# Substitutions in a minibinder against nucleoid-associated protein E2O71_01140

The target was the bacterial nucleoid-associated protein E2O71_01140.

Target sequence: MSRPPPDLTQMLQQAQELGGKLKRVQDELRHRTARATVGGGMVEVTVNGRMELVSVRINPQAVDPRDVEMLQDLVVAAVNQAMRRAQEMAQQAMQEAIGVPLGDVMGLLGSSG

Starting binder: MTEEERKRLEEMLKALKELKERFRDFADNYYILYKNSGNGSLRAFNKAYYKAFKKVAEALQEMIEEVEKELEQ

Here is the predicted structure of the unmutated complex.
Amino acid sequence: MSRPPPDLTQMLQQAQELGGKLKRVQDELRHRTARATVGGGMVEVTVNGRMELVSVRINPQAVDPRDVEMLQDLVVAAVNQAMRRAQEMAQQAMQEAIGVPLGDVMGLLGSSG
Amino acid sequence: MTEEERKRLEEMLKALKELKERFRDFADNYYILYKNSGNGSLRAFNKAYYKAFKKVAEALQEMIEEVEKELEQ
Repeated sequence: MSRPPPDLTQMLQQAQELGGKLKRVQDELRHRTARATVGGGMVEVTVNGRMELVSVRINPQAVDPRDVEMLQDLVVAAVNQAMRRAQEMAQQAMQEAIGVPLGDVMGLLGSSG
Repeated sequence: MTEEERKRLEEMLKALKELKERFRDFADNYYILYKNSGNGSLRAFNKAYYKAFKKVAEALQEMIEEVEKELEQ
């Protein structure tokens, strides 16, 4: 017999602790933000760690009725950059919260690997 | 098996099923992020988390099956 019977109570408790930790990180990411500015400060976008837009700020000097396309391009650029930064922030928070390499998560649960 | 041992196993089974569903939901969330990722290291990161949480859900399913087997004896 290459492995002993698992202690199911302990394994369940460890899995519950991991699941709770992950839920807490997801909840905290709703309140953490990343920001991007483009056009030398003409447009600023803030996104949270759940990939929700929090705010858009547009400098009135960026608003020209004769060139709406420029404003649209600035907004798209700012949103994309803020979203990328928010994803990097969420990635780092998940790594810090787990505290072990992803491969070791299975070892905590007592898998046969 | 005593009735109290059976009741504890049934409570453990319920907890395992709820936890499996939670990790399946975590995995699904990262799968969506992975499919919507455009390139590079963020895509690879999202895929790795999807795979890891999917494996956790699979390990929980194996535990469920072990408990179900004990309840049938």

All structures and binding outcomes here were predicted by modeling, and none was measured.

## 1. Candidate F45L

F45L was predicted to be harmful relative to the starting design, the first incumbent. F45, in the binder's second helix, had rested against target Q91, and the leucine variant could not be placed reliably on the target. A flat ring may cover the glutamine side chain better than a smaller, branched group.

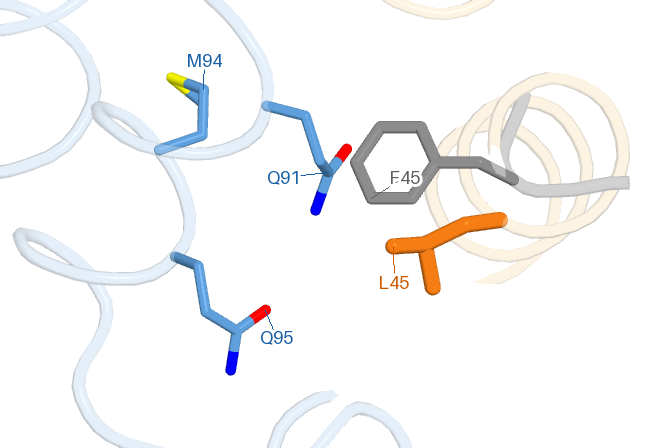
F45L near target Q91, M94 and Q95, with the old side chain in gray, the new one in orange and target residues in blue. In every panel, a dashed line is a polar contact in that particular model; the text counts only contacts that most of the models share.

## 2. Candidate L16I + F53A

L16I + F53A was expected to hurt binding. Binder L16, in the first helix, had touched target L12, while F53, in the second, had met target L22 and M94. No dependable complex emerged. Removing the ring plausibly left a gap in a hydrophobic patch, although isoleucine's different branching could also have contributed.

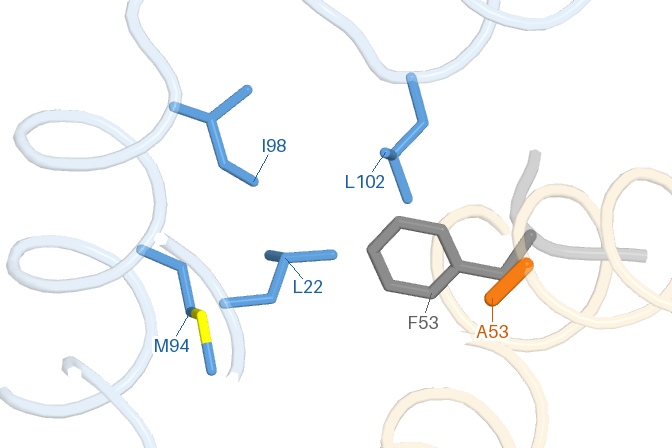
F53A with target L22, M94, I98 and L102.

## 3. Candidate A15E + F26W

The prediction for A15E + F26W was harmful. In the first helix, binder A15 had lain against target L12, and F26 against target L22 and Q26. The variant's position was uncertain. Either a charge beside a leucine or an oversized ring could have been responsible.

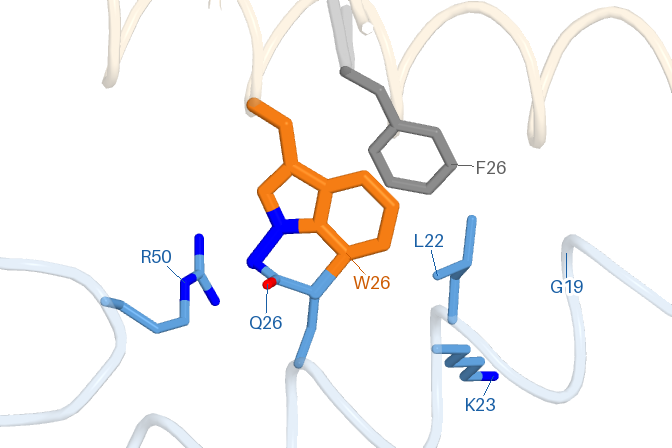
F26W with target G19, L22, K23, Q26 and R50.

## 4. Candidate A15G + F53V

A15G + F53V was also expected to hurt, and it yielded no trustworthy binding arrangement. Glycine removed the methyl group facing target L12 and tends to loosen helices. Valine offered less reach than phenylalanine toward target L22 and M94. The two effects were not separable.

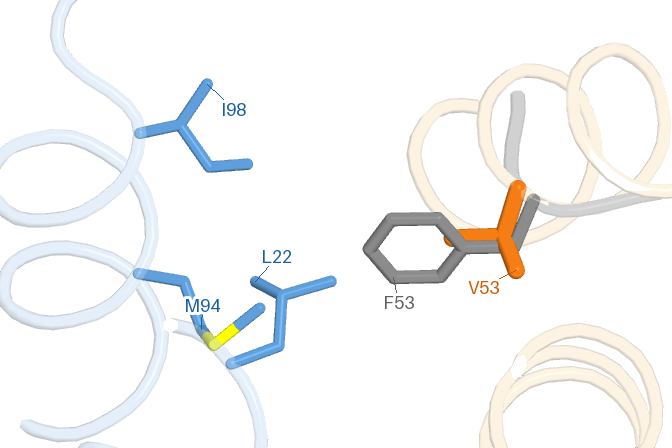
F53V laid onto the earlier design's pose, with target L22, M94 and I98.

## 5. Candidate F26A

On its own, F26A was predicted to be harmful. Without the ring that had touched target L22 and Q26, the binder lacked a well-defined placement. This suggested that a methyl group supplied too little nonpolar surface here.

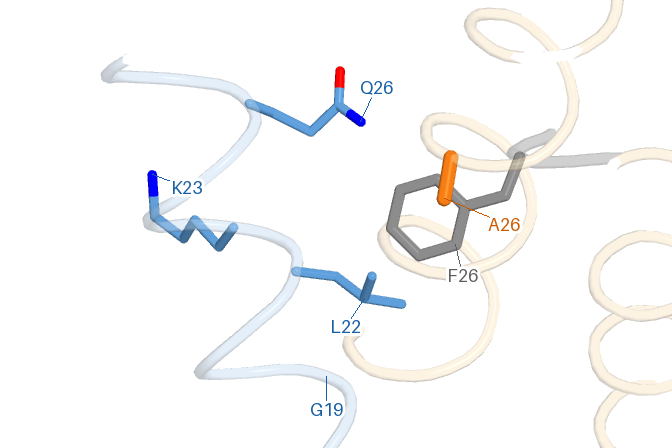
F26A with target G19, L22, K23 and Q26.

## 6. Candidate N39I + F45M

Modeling indicated that N39I + F45M would hurt. Binder N39 sat in the connecting loop without a consistent target contact, whereas F45 had covered target Q91. The complex again could not be modeled with confidence. The result echoed F45L, though isoleucine might also have disturbed the loop.

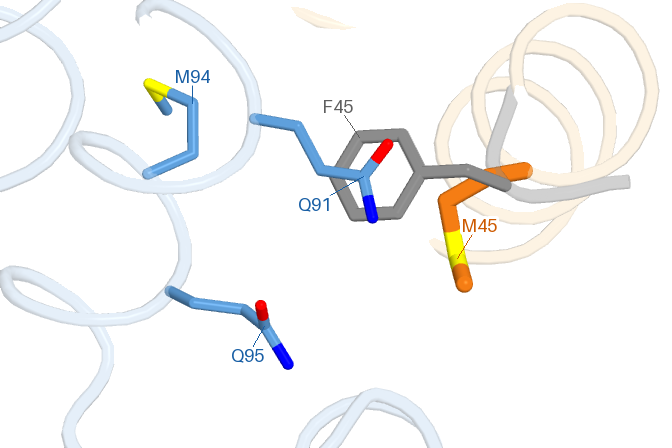
F45M with target Q91, M94 and Q95.

## 7. Candidate N29F

N29F was predicted to be very helpful and became the incumbent. Binder N29, in the first helix, had made no lasting target contact, but phenylalanine reached R50 in a target loop. An aromatic face can lie along arginine's aliphatic stem or attract its charged end, which may explain the gain. The benefit came despite binder A52 losing contact with target L102.

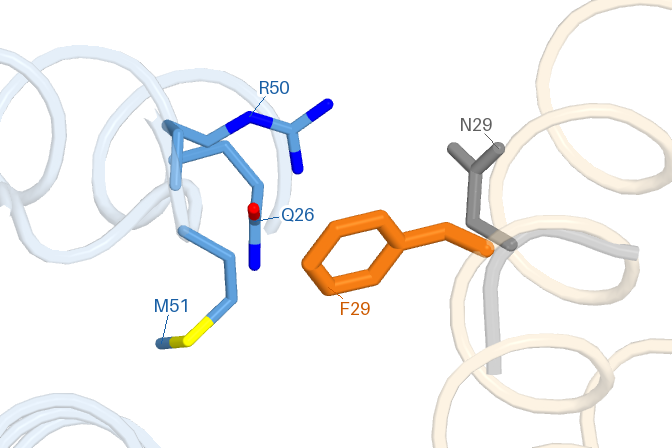
N29F with target Q26, R50 and M51.

## 8. Candidate M12A + S37H + M63W

Against the new incumbent, M12A + S37H + M63W was expected to hurt severely. Binder M12, in the first helix, had engaged target L8 and L12, which alanine only grazed. In the loop, S37 had brushed target Q87, whereas histidine met target M83. In the second helix, M63 had contacted target L8, M11 and L12, while tryptophan contacted target M11 and L109.

The binder shifted, and its R22 gained a hydrogen bond to the backbone of target G19. Reduced coverage of the target's L8 and L12 may have been costly, but no single substitution could be blamed.

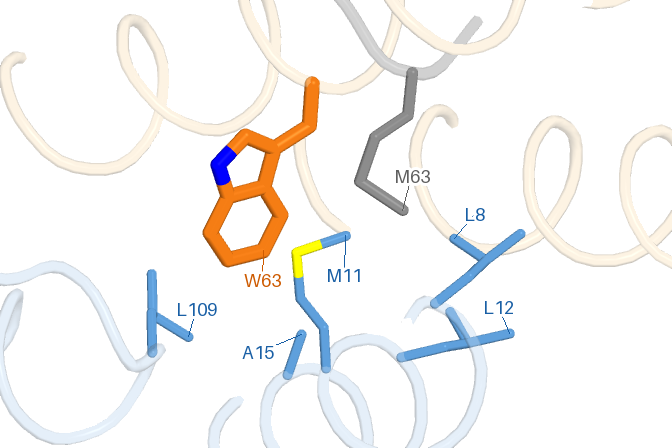
M63W with target L8, M11, L12, A15 and L109.

## 9. Candidate L16V + F26Y

L16V + F26Y was predicted to be harmful. Valine kept the contact with target L12, and tyrosine kept target L22 while also touching target Q26. These contacts did not explain the decline. A shorter side chain at 16 or a partly buried hydroxyl at 26 remained possible causes.

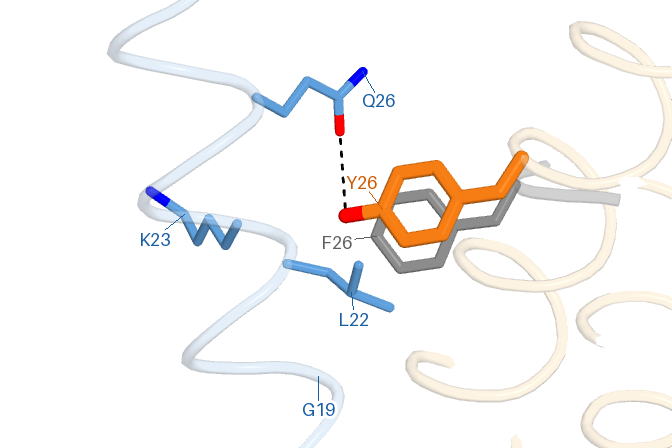
F26Y with target G19, L22, K23 and Q26.

## 10. Candidate S37I + L42S + Y49D

S37I + L42S + Y49D was predicted to do substantial harm, and no reliable complex was obtained. Binder S37 had only skimmed target Q87, but in the second helix L42 had leaned on target Q87 and E88, and Y49 on target M94 and L102. Serine removed nonpolar bulk, and aspartate put a charge where a ring had faced hydrophobic residues. Both were plausible liabilities, though neither was isolated.

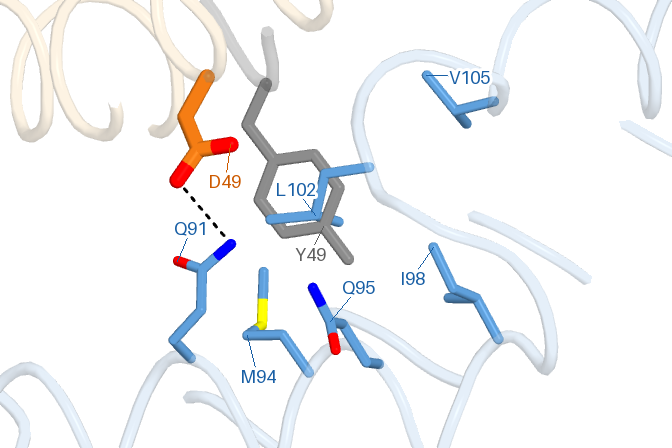
Y49D with target Q91, M94, Q95, I98, L102 and V105.

## 11. Candidate L19K + F23I + F53V

A large harmful effect was predicted for L19K + F23I + F53V. In the first helix, binder L19 had contacted target A15 and Q16, and F23 had covered target L18, G19 and L22. Binder F53 had met target L22 from the other helix. The variant had no convincing placement, perhaps because both rings flanking that leucine were removed, although the lysine's role was unknown.

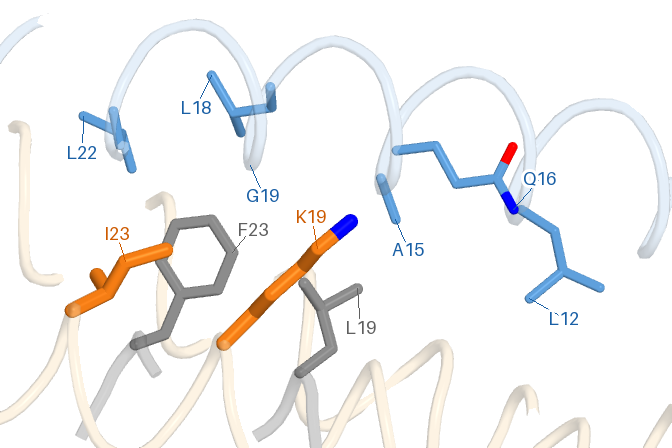
L19K and F23I with target L12, A15, Q16, L18, G19 and L22.

## 12. Candidate L19E + S37H

L19E + S37H was expected to help, and both substitutions joined N29F in the incumbent. Glutamate retained target Q16 but gave up target A15, which binder F23 now reached. Histidine turned serine's glancing contact with target Q87 into a fuller one. Polar side chains of this size may suit the two glutamines, but the gain could not be assigned to either alone.

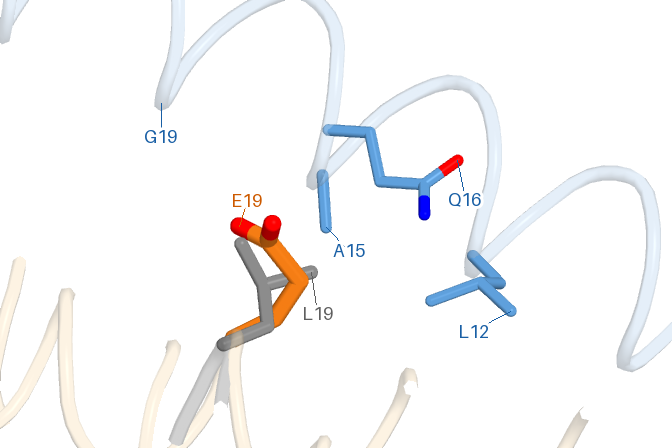
L19E with target L12, A15, Q16 and G19.

## 13. Candidate M63W

M63W alone was predicted to be harmless but no improvement, so the incumbent stayed. Tryptophan kept methionine's contacts with target L8 and M11 and added target L109. Binder L9 reached target P4, and binder A52 and F53 reached target L102. Meanwhile, binder M12 lost target T9 and A52 lost target V105. The gains and losses apparently balanced.

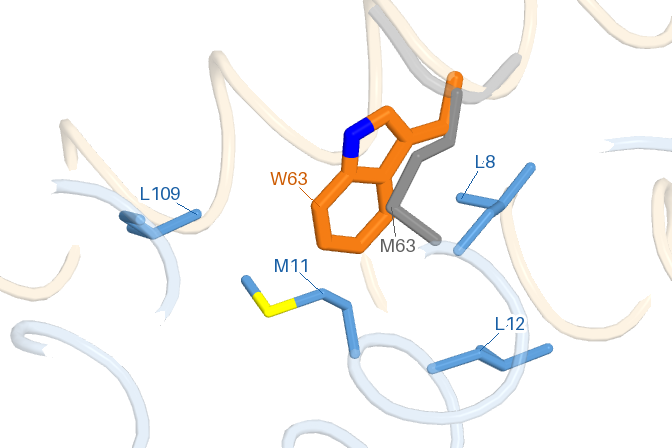
M63W with target L8, M11, L12 and L109.

## 14. Candidate M12A + V56I + M63W

M12A + V56I + M63W was predicted to be helpful, and all three were carried forward. Binder position 12 exchanged its contact with target T9 for a faint one with target L12. In the second helix, V56 had touched target L109, whereas isoleucine met target V105 and M106. Tryptophan kept target L8 and M11 and extended to target P5 and D7. Elsewhere, binder L16 gained target L8, F53 gained target L102, and A52 lost target V105.

Alanine may have made room for the large ring while isoleucine improved the nonpolar fit. However, M12A and M63W had both appeared in the much poorer candidate 8, which lacked L19E and V56I, so their value seemed to depend on context.

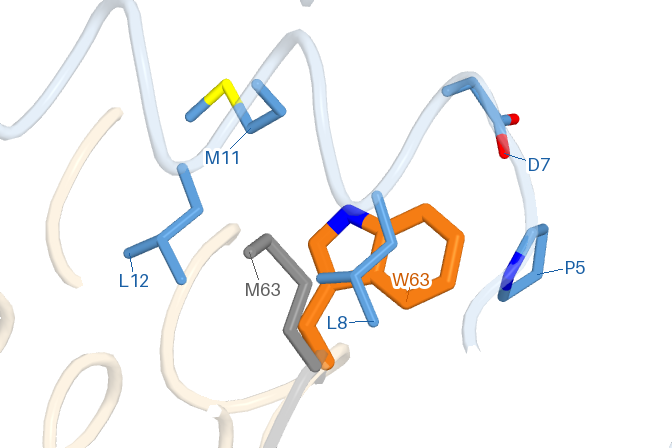
M63W with target P5, D7, L8, M11 and L12.

## 15. Candidate R8H + F26W + F29W

R8H + F26W + F29W was expected to hurt considerably. Binder position 8, in the first helix, made no regular target contact with either side chain. W26 extended beyond target L22 to G19, K23 and Q26. W29 lay against target R50, where F29 had only lightly touched R50 and M51 in this incumbent. Binder I56 gained target L109, while L16 lost target L8.

The broader contacts did not account for the decline. The larger rings may have crowded the interface, consistent with the earlier candidate containing F26W.

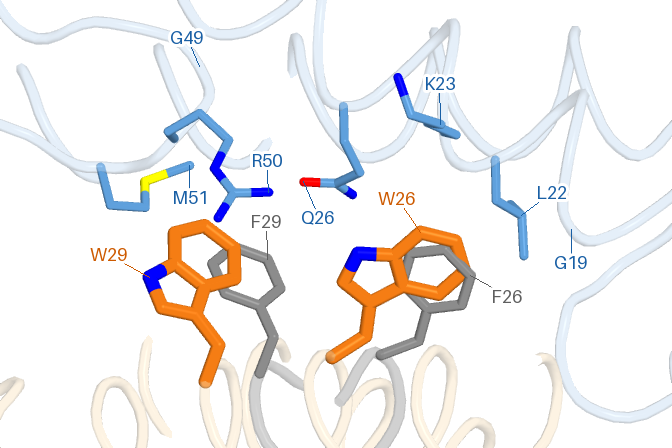
F26W and F29W with target G19, L22, K23, Q26, G49, R50 and M51.

## 16. Candidate L16V + N46L

L16V + N46L was predicted to be strongly harmful, and its binding position was left unresolved. Binder L16 had spanned target L8 and L12, and N46, in the second helix, had hydrogen-bonded to target Q87. Valine has less reach, and a leucine side chain cannot form that bond, so either substitution could have mattered.

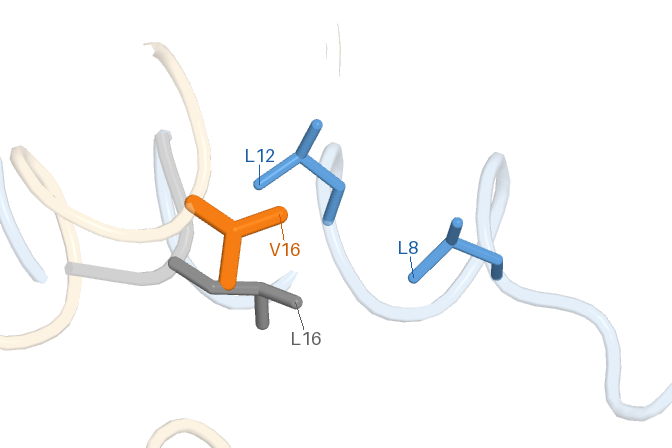
L16V with target L8 and L12.

## Final design and target preferences

Candidate 14 was the best overall, carrying M12A + L19E + N29F + S37H + V56I + M63W. Its interface was modeled with confidence, and it was predicted to bind far better than the starting design.

Final binder: MTEEERKRLEEALKALKEEKERFRDFADFYYILYKNHGNGSLRAFNKAYYKAFKKIAEALQEWIEEVEKELEQ

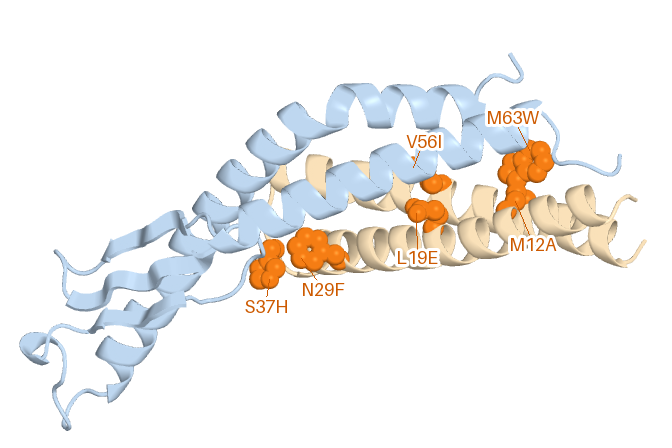
The whole final complex, with the target in pale blue, the binder in pale orange and side chains that differ from the start as orange spheres.

The predictions favored an aromatic core of binder F23, F26, Y30, Y49 and F53 over the target surface formed by L18, L22, M94, I98 and L102, with F45 against target Q91. Phenylalanine at binder position 29, near target R50, gave the only isolated gain. Single substitutions also supported keeping F26 and F45, while evidence for the other rings came from combinations or contacts alone.

Around this core, the models favored binder L16 and W63 beside target L8, with a small residue at 12, and I56 against target V105 and M106. Near the target's glutamines, they favored binder E19 at Q16, and H37, L42 and the hydrogen-bonding N46 at Q87.

The predictions argued against shrinking the core rings or placing charge against hydrophobic patches. Every candidate that replaced binder F26, even with another aromatic, or put a β-branched residue at 16 fared worse. Extra contacts alone did not ensure better predicted binding.